# A nanobody against the helical face of a bacterial acylphosphatase

A tryptophan on one of the target's helices marks the middle of this site on a bacterial acylphosphatase. Its neighbours include aliphatic side chains, acidic residues and a loop with two consecutive prolines. The binder is a nanobody (VHH). All structures and binding effects described here are computed predictions, and none has been measured.

Target sequence: MKRAHIWVSGKVQGVFYRATAKEIAKRLRLKGWVRNLPDGRVEIVAEGDEDALRAFVDWCWEGPPLARVEDVKVVWEEATGEFDDFYVRY

Starting nanobody: EVQLLESGGGEVQPGGSLRLSCAASGFTIRLKIMSWYRQAPGKQREWVSTIVAADYTYYAESVKGRFTISRDNAKNTLYLQMSSLRAEDTAVYYCAKTVISGDYGYGGEKYDYWGQGTLVTVKP

Structure prediction before any mutation:
Amino acid sequence: MKRAHIWVSGKVQGVFYRATAKEIAKRLRLKGWVRNLPDGRVEIVAEGDEDALRAFVDWCWEGPPLARVEDVKVVWEEATGEFDDFYVRY
Amino acid sequence: EVQLLESGGGEVQPGGSLRLSCAASGFTIRLKIMSWYRQAPGKQREWVSTIVAADYTYYAESVKGRFTISRDNAKNTLYLQMSSLRAEDTAVYYCAKTVISGDYGYGGEKYDYWGQGTLVTVKP
Repeated sequence: MKRAHIWVSGKVQGVFYRATAKEIAKRLRLKGWVRNLPDGRVEIVAEGDEDALRAFVDWCWEGPPLARVEDVKVVWEEATGEFDDFYVRY
Repeated sequence: EVQLLESGGGEVQPGGSLRLSCAASGFTIRLKIMSWYRQAPGKQREWVSTIVAADYTYYAESVKGRFTISRDNAKNTLYLQMSSLRAEDTAVYYCAKTVISGDYGYGGEKYDYWGQGTLVTVKP
């Protein structure tokens, strides 16, 4: 089990990014959360299987159709097991 | 190494159906970002549909409700099921694989591999 801390830059707020991230993460059996940051980025913490996390990070570069992703930063961390679902946080 | 081969194109009457296939080699299609694009004569290439991780799918508004993207991981093949076809759907249809280059830690570039296309003609 691995943990990814992710920041997404670009036109990524107001384009269904969080809702779509939540749905994909749940299908991949990832736990954690996604939120909008005041600076216009999207921030995600996800824990789960390493192959699922890698696929999820690739998706973060794609985003939903209305998004224009300019950058994705990922920090790999020790998994804590603290999450029981994947939530949108505000 | 990456190769994408489209098939299943042909002529069809308005309102008809076709299923396009894209056989992939040089990589495993599972969990990858795969898309269909099309190019009508004299027009720019247009996005049609994308399938992403966990088989989540996106559609252009012009095809939503009529086209379905899917894949068969055992056959390493991407599909586009087209129904209720109209004259404006006439185009060469291309399969594409999106690649993210670079490390997972920081930075990267996004680009596509393309197939050679298959022609769909909807009779007037």

Numbering is sequential along each chain, with no antibody scheme. In the starting model, the binder's CDR2 reaches target W59 through V52 and Y58, and lays Y56 along the helix carrying target I24 and R27. CDR1 and CDR3 meet the acidic pair, target D58 and E62. Each mutant is built on the current lead, the best design up to that point, and compared with it.

## The CDR2 turn

If A to G at position 54 is introduced into the binder, binding to the target is predicted to improve. Binder A54 rests against target R27 and L28 and makes a backbone hydrogen bond to R27. Glycine keeps only the hydrogen bond, while binder Y104 gains contact with target W61. Glycine's backbone freedom may suit this turn better than the methyl packing does. G54 is carried forward in the current lead.

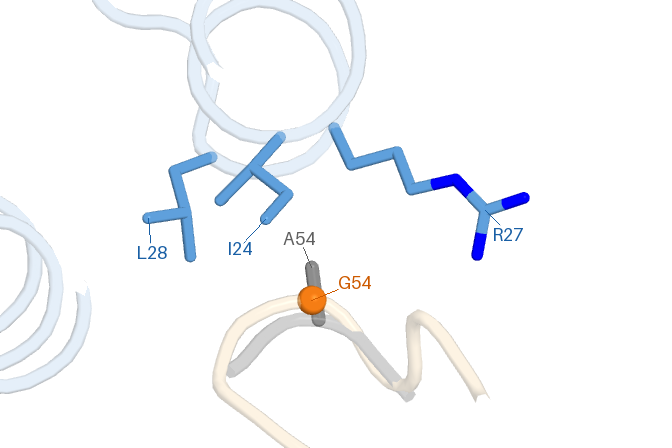
A to G at position 54 beside target I24, R27 and L28, with the old residue gray, the new one orange and target residues blue. In every panel, a dashed line is a polar contact in that particular model; some don't hold up in repeat predictions, and the text doesn't count them.

## Packing across the three CDRs

If L to R at position 31, Y to Q at position 56 and I to V at position 100 are applied together, predicted binding goes down sharply. In the current lead, L31 touches target A55, Y56 covers target T20, E23, I24 and R27, and I100 meets target D58 and W61. The mutant cannot be placed reliably. Each substitution reduces nonpolar character or size, but their effects cannot be separated.

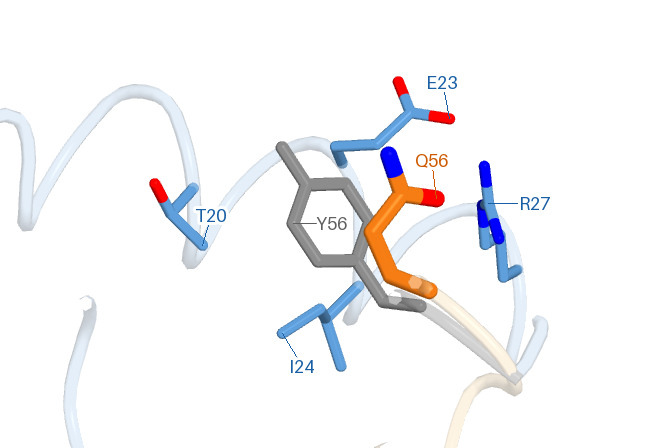
Y to Q at position 56, overlaid on the earlier design's pose, with target T20, E23, I24 and R27.

The mutant with I to K at position 33, T to K at position 50 and Y to M at position 104 should bind far less avidly than the current lead. Both lysines form salt bridges with target E62, but the pose shifts. Binder K110 loses its own bridge to E62 and binder I100 leaves target D58 and W61, although binder L31 reaches target D51. M104 retains only target W61, giving up the tyrosine's packing against V57 and V74 and its hydrogen bonds to D58 and the V74 backbone. The new charge pairs apparently cannot repay these losses.

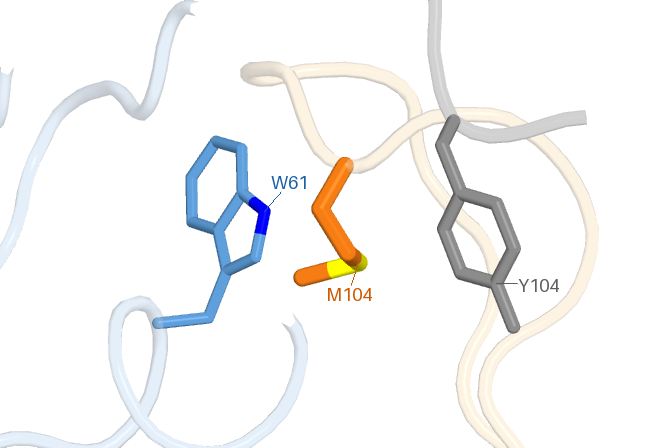
Y to M at position 104 near target W61, with the old binder overlaid on the new pose.

Introducing A to W at position 53, Y to E at position 106 and G to Y at position 108 is expected to weaken binding greatly. Binder A53 fits against target L28 and A55, whereas binder Y106 has no lasting contact and G108 only grazes target W61. No dependable pose emerges. An indole may be too large for the alanine's space, though the CDR3 substitutions could also contribute.

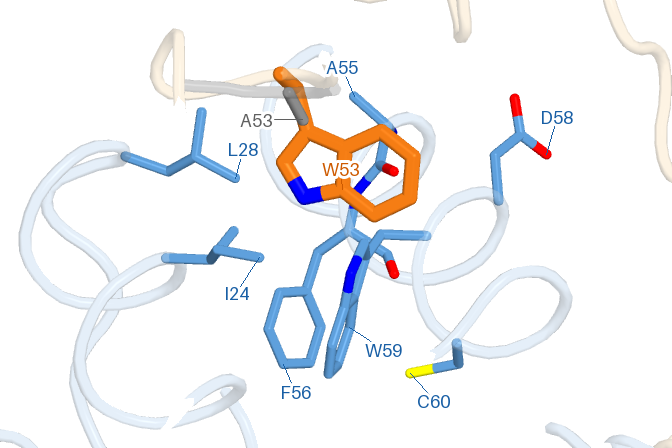
A to W at position 53, overlaid on the earlier design's pose, among target residues including L28, A55 and W59.

## CDR2 side chains around target I24 and W59

If Y to E at position 56 is applied alone, computed binding goes down steeply. The tyrosine lies across target T20, E23, I24 and R27, and with glutamate there the model finds no clear binding mode. Losing the broad ring and bringing a negative charge near target E23 are both plausible causes.

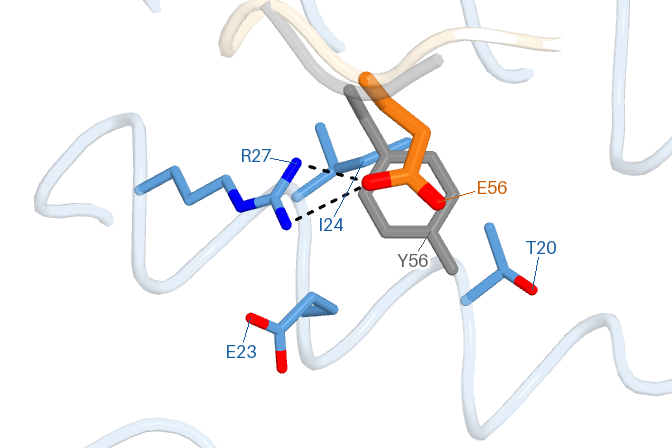
Y to E at position 56, with target T20, E23, I24 and R27.

The mutant with V to I at position 52 should bind much less avidly than the current lead. Isoleucine keeps the valine's contact with target W59 and adds target I24, while binder Y104 loses target W61. An added contact need not mean a better fit: even one extra carbon may disturb how the binder sits.

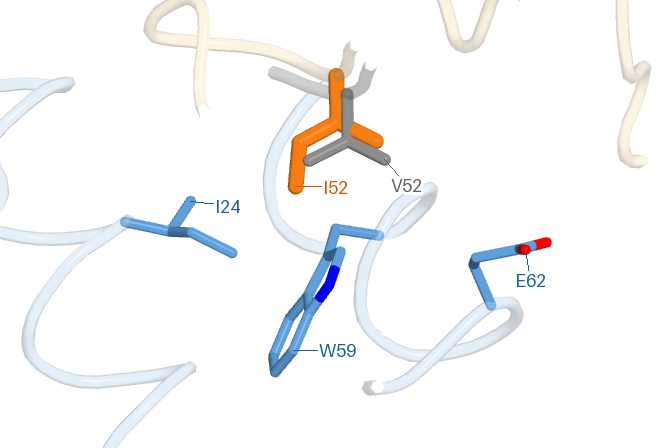
V to I at position 52, with target I24, W59 and E62.

If Y to L at position 58 is introduced, binding is predicted to weaken severely. Binder Y58 sits against target T20, P64 and P65 and hydrogen-bonds to target W59 and the G63 backbone. The leucine mutant has no well-defined pose. Leucine offers neither a hydroxyl nor the flat aromatic face that suits proline rings, which probably explains the loss.

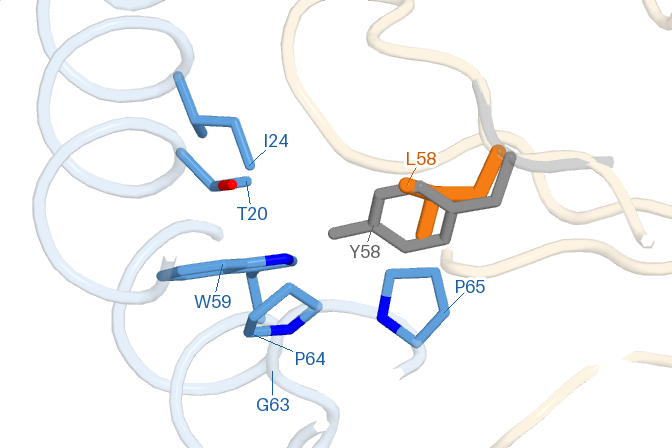
Y to L at position 58, with target T20, W59, G63, P64 and P65.

With V to L at position 52 applied, predicted binding goes down, though less than with isoleucine. Leucine still touches target W59, but binder I33, A53 and Y104 lose their contacts with target E62, A55 and W61, respectively. Both larger side chains fare worse, suggesting a space sized for valine.

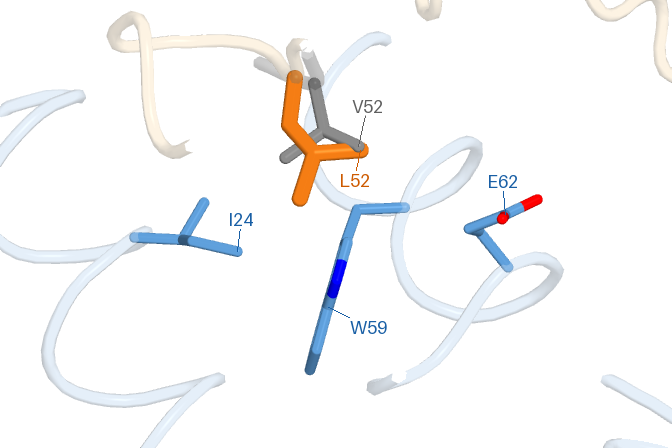
V to L at position 52, with target I24, W59 and E62.

## CDR1 and the acidic patch

The mutant with R to N at position 30 and I to F at position 33 should bind far less avidly than the current lead. Binder R30 has no stable partner, while I33 lies against target D58 and E62. The mutant's placement is uncertain. Crowding by the phenyl ring is possible, but neither substitution is isolated here.

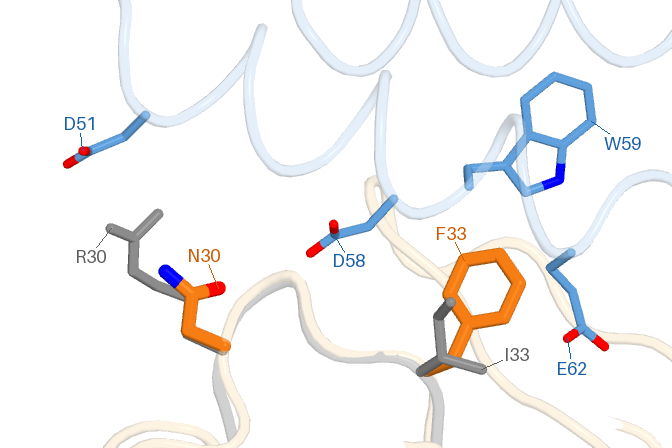
R to N at position 30 and I to F at position 33, overlaid on the earlier design's pose, with target D51, D58, W59 and E62.

If I to R at position 33, G to A at position 54 and Y to G at position 104 are introduced, modelled binding weakens greatly. No convincing complex forms in the model. The mutant replaces the isoleucine beside target D58 and E62, reverses the earlier glycine substitution, and removes the ring that meets target V57, W61 and V74. Any of these could contribute.

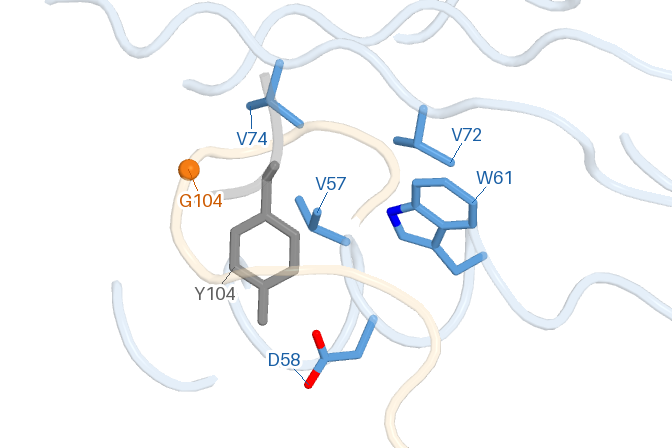
Y to G at position 104, overlaid on the earlier design's pose, with target V57, D58, W61 and V74.

If I to R at position 33 is applied by itself, binding is expected to go down sharply. Arginine makes a salt bridge with target E62, but the binder moves. Its L31 and Y58 pick up target D51 and E62, respectively, while its V52 leaves target W59 and its Y104 loses target V57 and the hydrogen bond to D58. Pairing charges from this position seems to cost the surrounding fit.

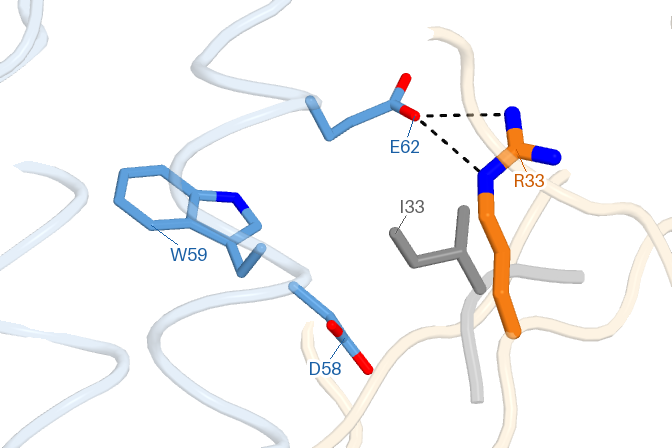
I to R at position 33, with target D58, W59 and E62.

The mutant with I to H at position 33 should bind much less avidly than the current lead. It yields no trustworthy pose. A polar, flat imidazole may be a poor replacement for a compact aliphatic group against target D58 and E62, since even acidic side chains offer carbon atoms for packing.

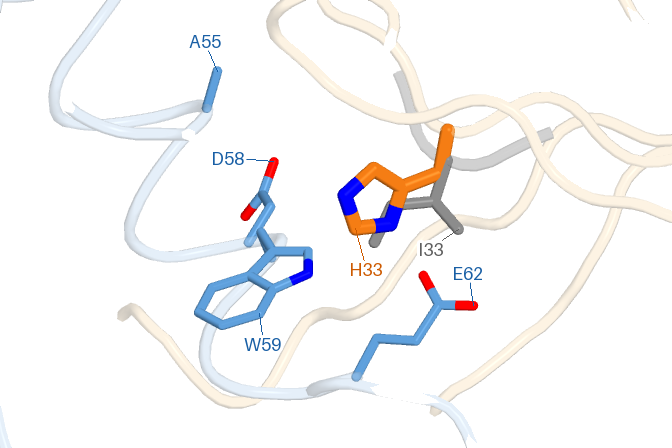
I to H at position 33, with target A55, D58, W59 and E62.

Introducing R to K at position 30 is predicted to weaken binding greatly. Neither side chain holds a consistent contact with the target, and the positive charge is preserved. The contacts do not explain this result.

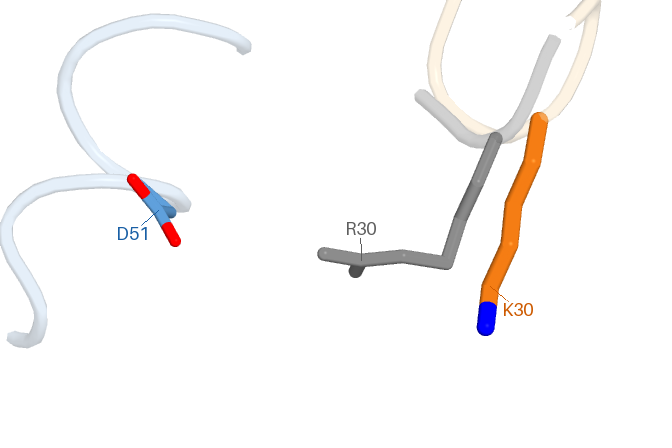
R to K at position 30, with target D51.

## The proline loop and neighbouring target E62

If Y to F at position 58, G to Y at position 105 and Y to D at position 106 are applied, computed binding goes down. Binder F58 preserves the packing against target T20, P64 and P65 but lacks the hydrogen bonds to W59 and G63. Binder Y105 now rests on target V74 and V75, and D106 brushes target D71. The missing hydroxyl is a reasonable suspect, although the CDR3 substitutions prevent a firm assignment.

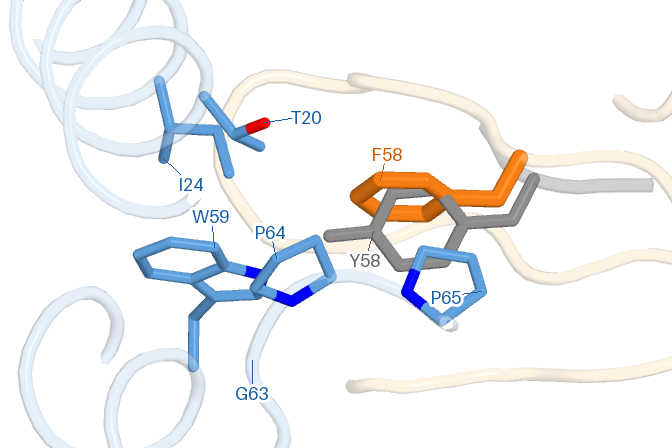
Y to F at position 58, with target T20, W59, G63, P64 and P65.

The mutant with I to E at position 33 should bind far less avidly than the current lead. Its position on the target is unresolved. A carboxylate in the isoleucine's place would probably be repelled by target D58 and E62. Since arginine and histidine also fare badly, the broader need seems to be isoleucine's shape and nonpolar character.

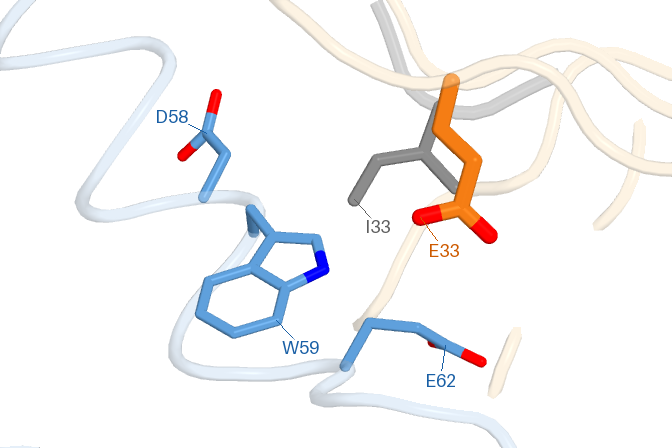
I to E at position 33, with target D58, W59 and E62.

If Y to W at position 58 and G to S at position 105 are introduced, binding is expected to weaken severely. Binder W58 contacts target T20, W59, P64 and P65 without making the tyrosine's hydrogen bonds. S105, like the glycine, only skims target K73 and V74. Serine may share the blame, but every replacement at position 58 is consistent with a need for both ring and hydroxyl.

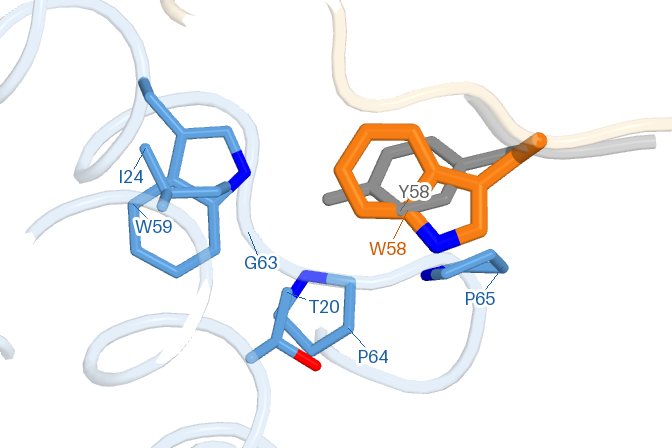
Y to W at position 58, with target T20, W59, G63, P64 and P65.

## CDR3 and the tip of CDR2

If A to P at position 53 and T to R at position 98 are applied, predicted binding goes up. Proline keeps the alanine's contacts with target L28 and A55 and may stiffen the turn. Binder R98 forms a salt bridge with target E62, which threonine hardly reaches. Binder K110 gains a hydrogen bond to the backbone of target W61, while binder Y104 loses its packing on that residue. Neither substitution can take sole credit, and both pass into the current lead.

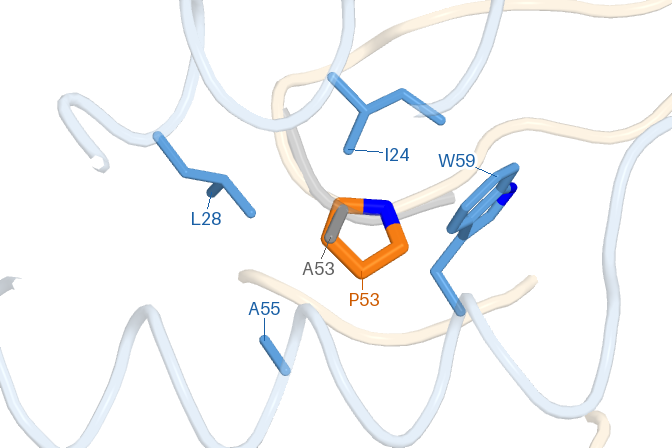
A to P at position 53, with target I24, L28, A55 and W59.

The mutant with I to L at position 29, G to R at position 107 and D to Y at position 112 should bind more avidly than the current lead. Positions 29 and 112 have no persistent target contact before or after, and position 107 trades glancing contacts with target W61 and D71 for one with E70. Binder P53 gains target W59, while binder K110 loses its packing and hydrogen bond with target W61. These contacts give no clear explanation, though a more positive binder may suit this acidic surface. All three substitutions are carried forward.

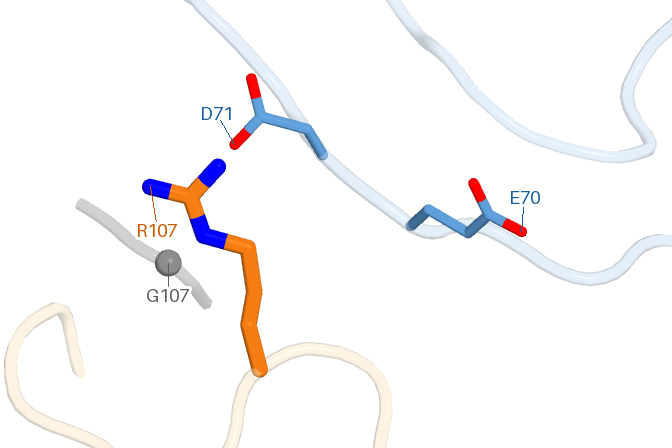
G to R at position 107 near target E70 and D71, with the old binder overlaid on the new pose.

If D to R at position 55 is introduced, modelled binding weakens greatly. The backbone hydrogen bond to target R27 survives and binder L31 gains target D51, but binder P53 loses target W59. Replacing a negative charge with a positive one so near target R27 may cause repulsion.

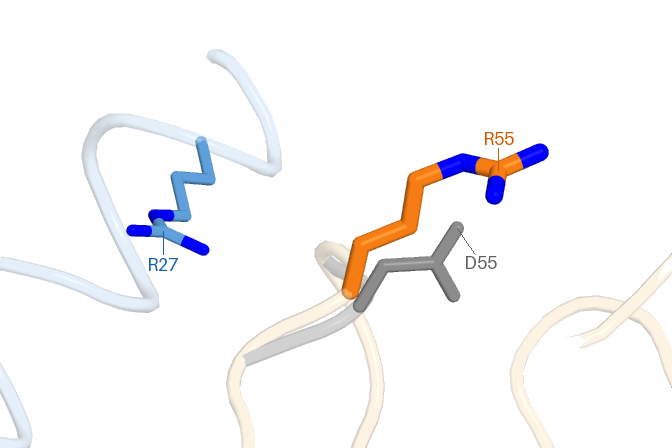
D to R at position 55, with target R27.

## The whole interface

The best design overall carries I to L at position 29, A to P at 53, A to G at 54, T to R at 98, G to R at 107 and D to Y at 112. It is predicted to bind far better than the starting nanobody, and its interface is modelled with confidence.

Final sequence: EVQLLESGGGEVQPGGSLRLSCAASGFTLRLKIMSWYRQAPGKQREWVSTIVPGDYTYYAESVKGRFTISRDNAKNTLYLQMSSLRAEDTAVYYCAKRVISGDYGYRGEKYYYWGQGTLVTVKP

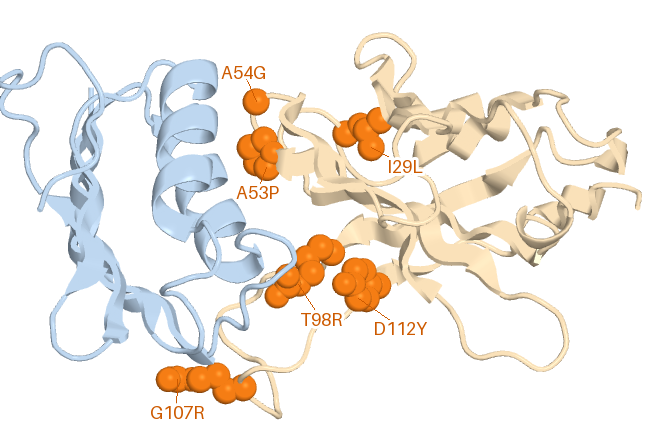
The whole final complex, with the target pale blue, the binder pale orange and side chains that differ from the start as orange spheres.

The predictions favor a binder whose CDR2 fits closely around target W59. At binder position 58 they favor tyrosine, which packs against target P64 and P65 and hydrogen-bonds to W59 and G63. They also favor tyrosine at 56 along the target helix, valine at 52, and a compact proline, glycine and aspartate turn at 53 to 55, next to target R27 and L28.

At the acidic patch, the favored design packs with binder I33 and I100, with L31 on nearby target A55, and pairs with target E62 through R98 and K110 in CDR3. Of these, only position 33 is tested alone, and it prefers isoleucine to histidine, arginine or glutamate.

The predictions argue against enlarging binder position 52, replacing either CDR2 tyrosine, putting arginine at 55, or exchanging R30, whose role is unexplained. Salt bridges to target E62 accompany better predicted binding only when the surrounding packing stays largely in place.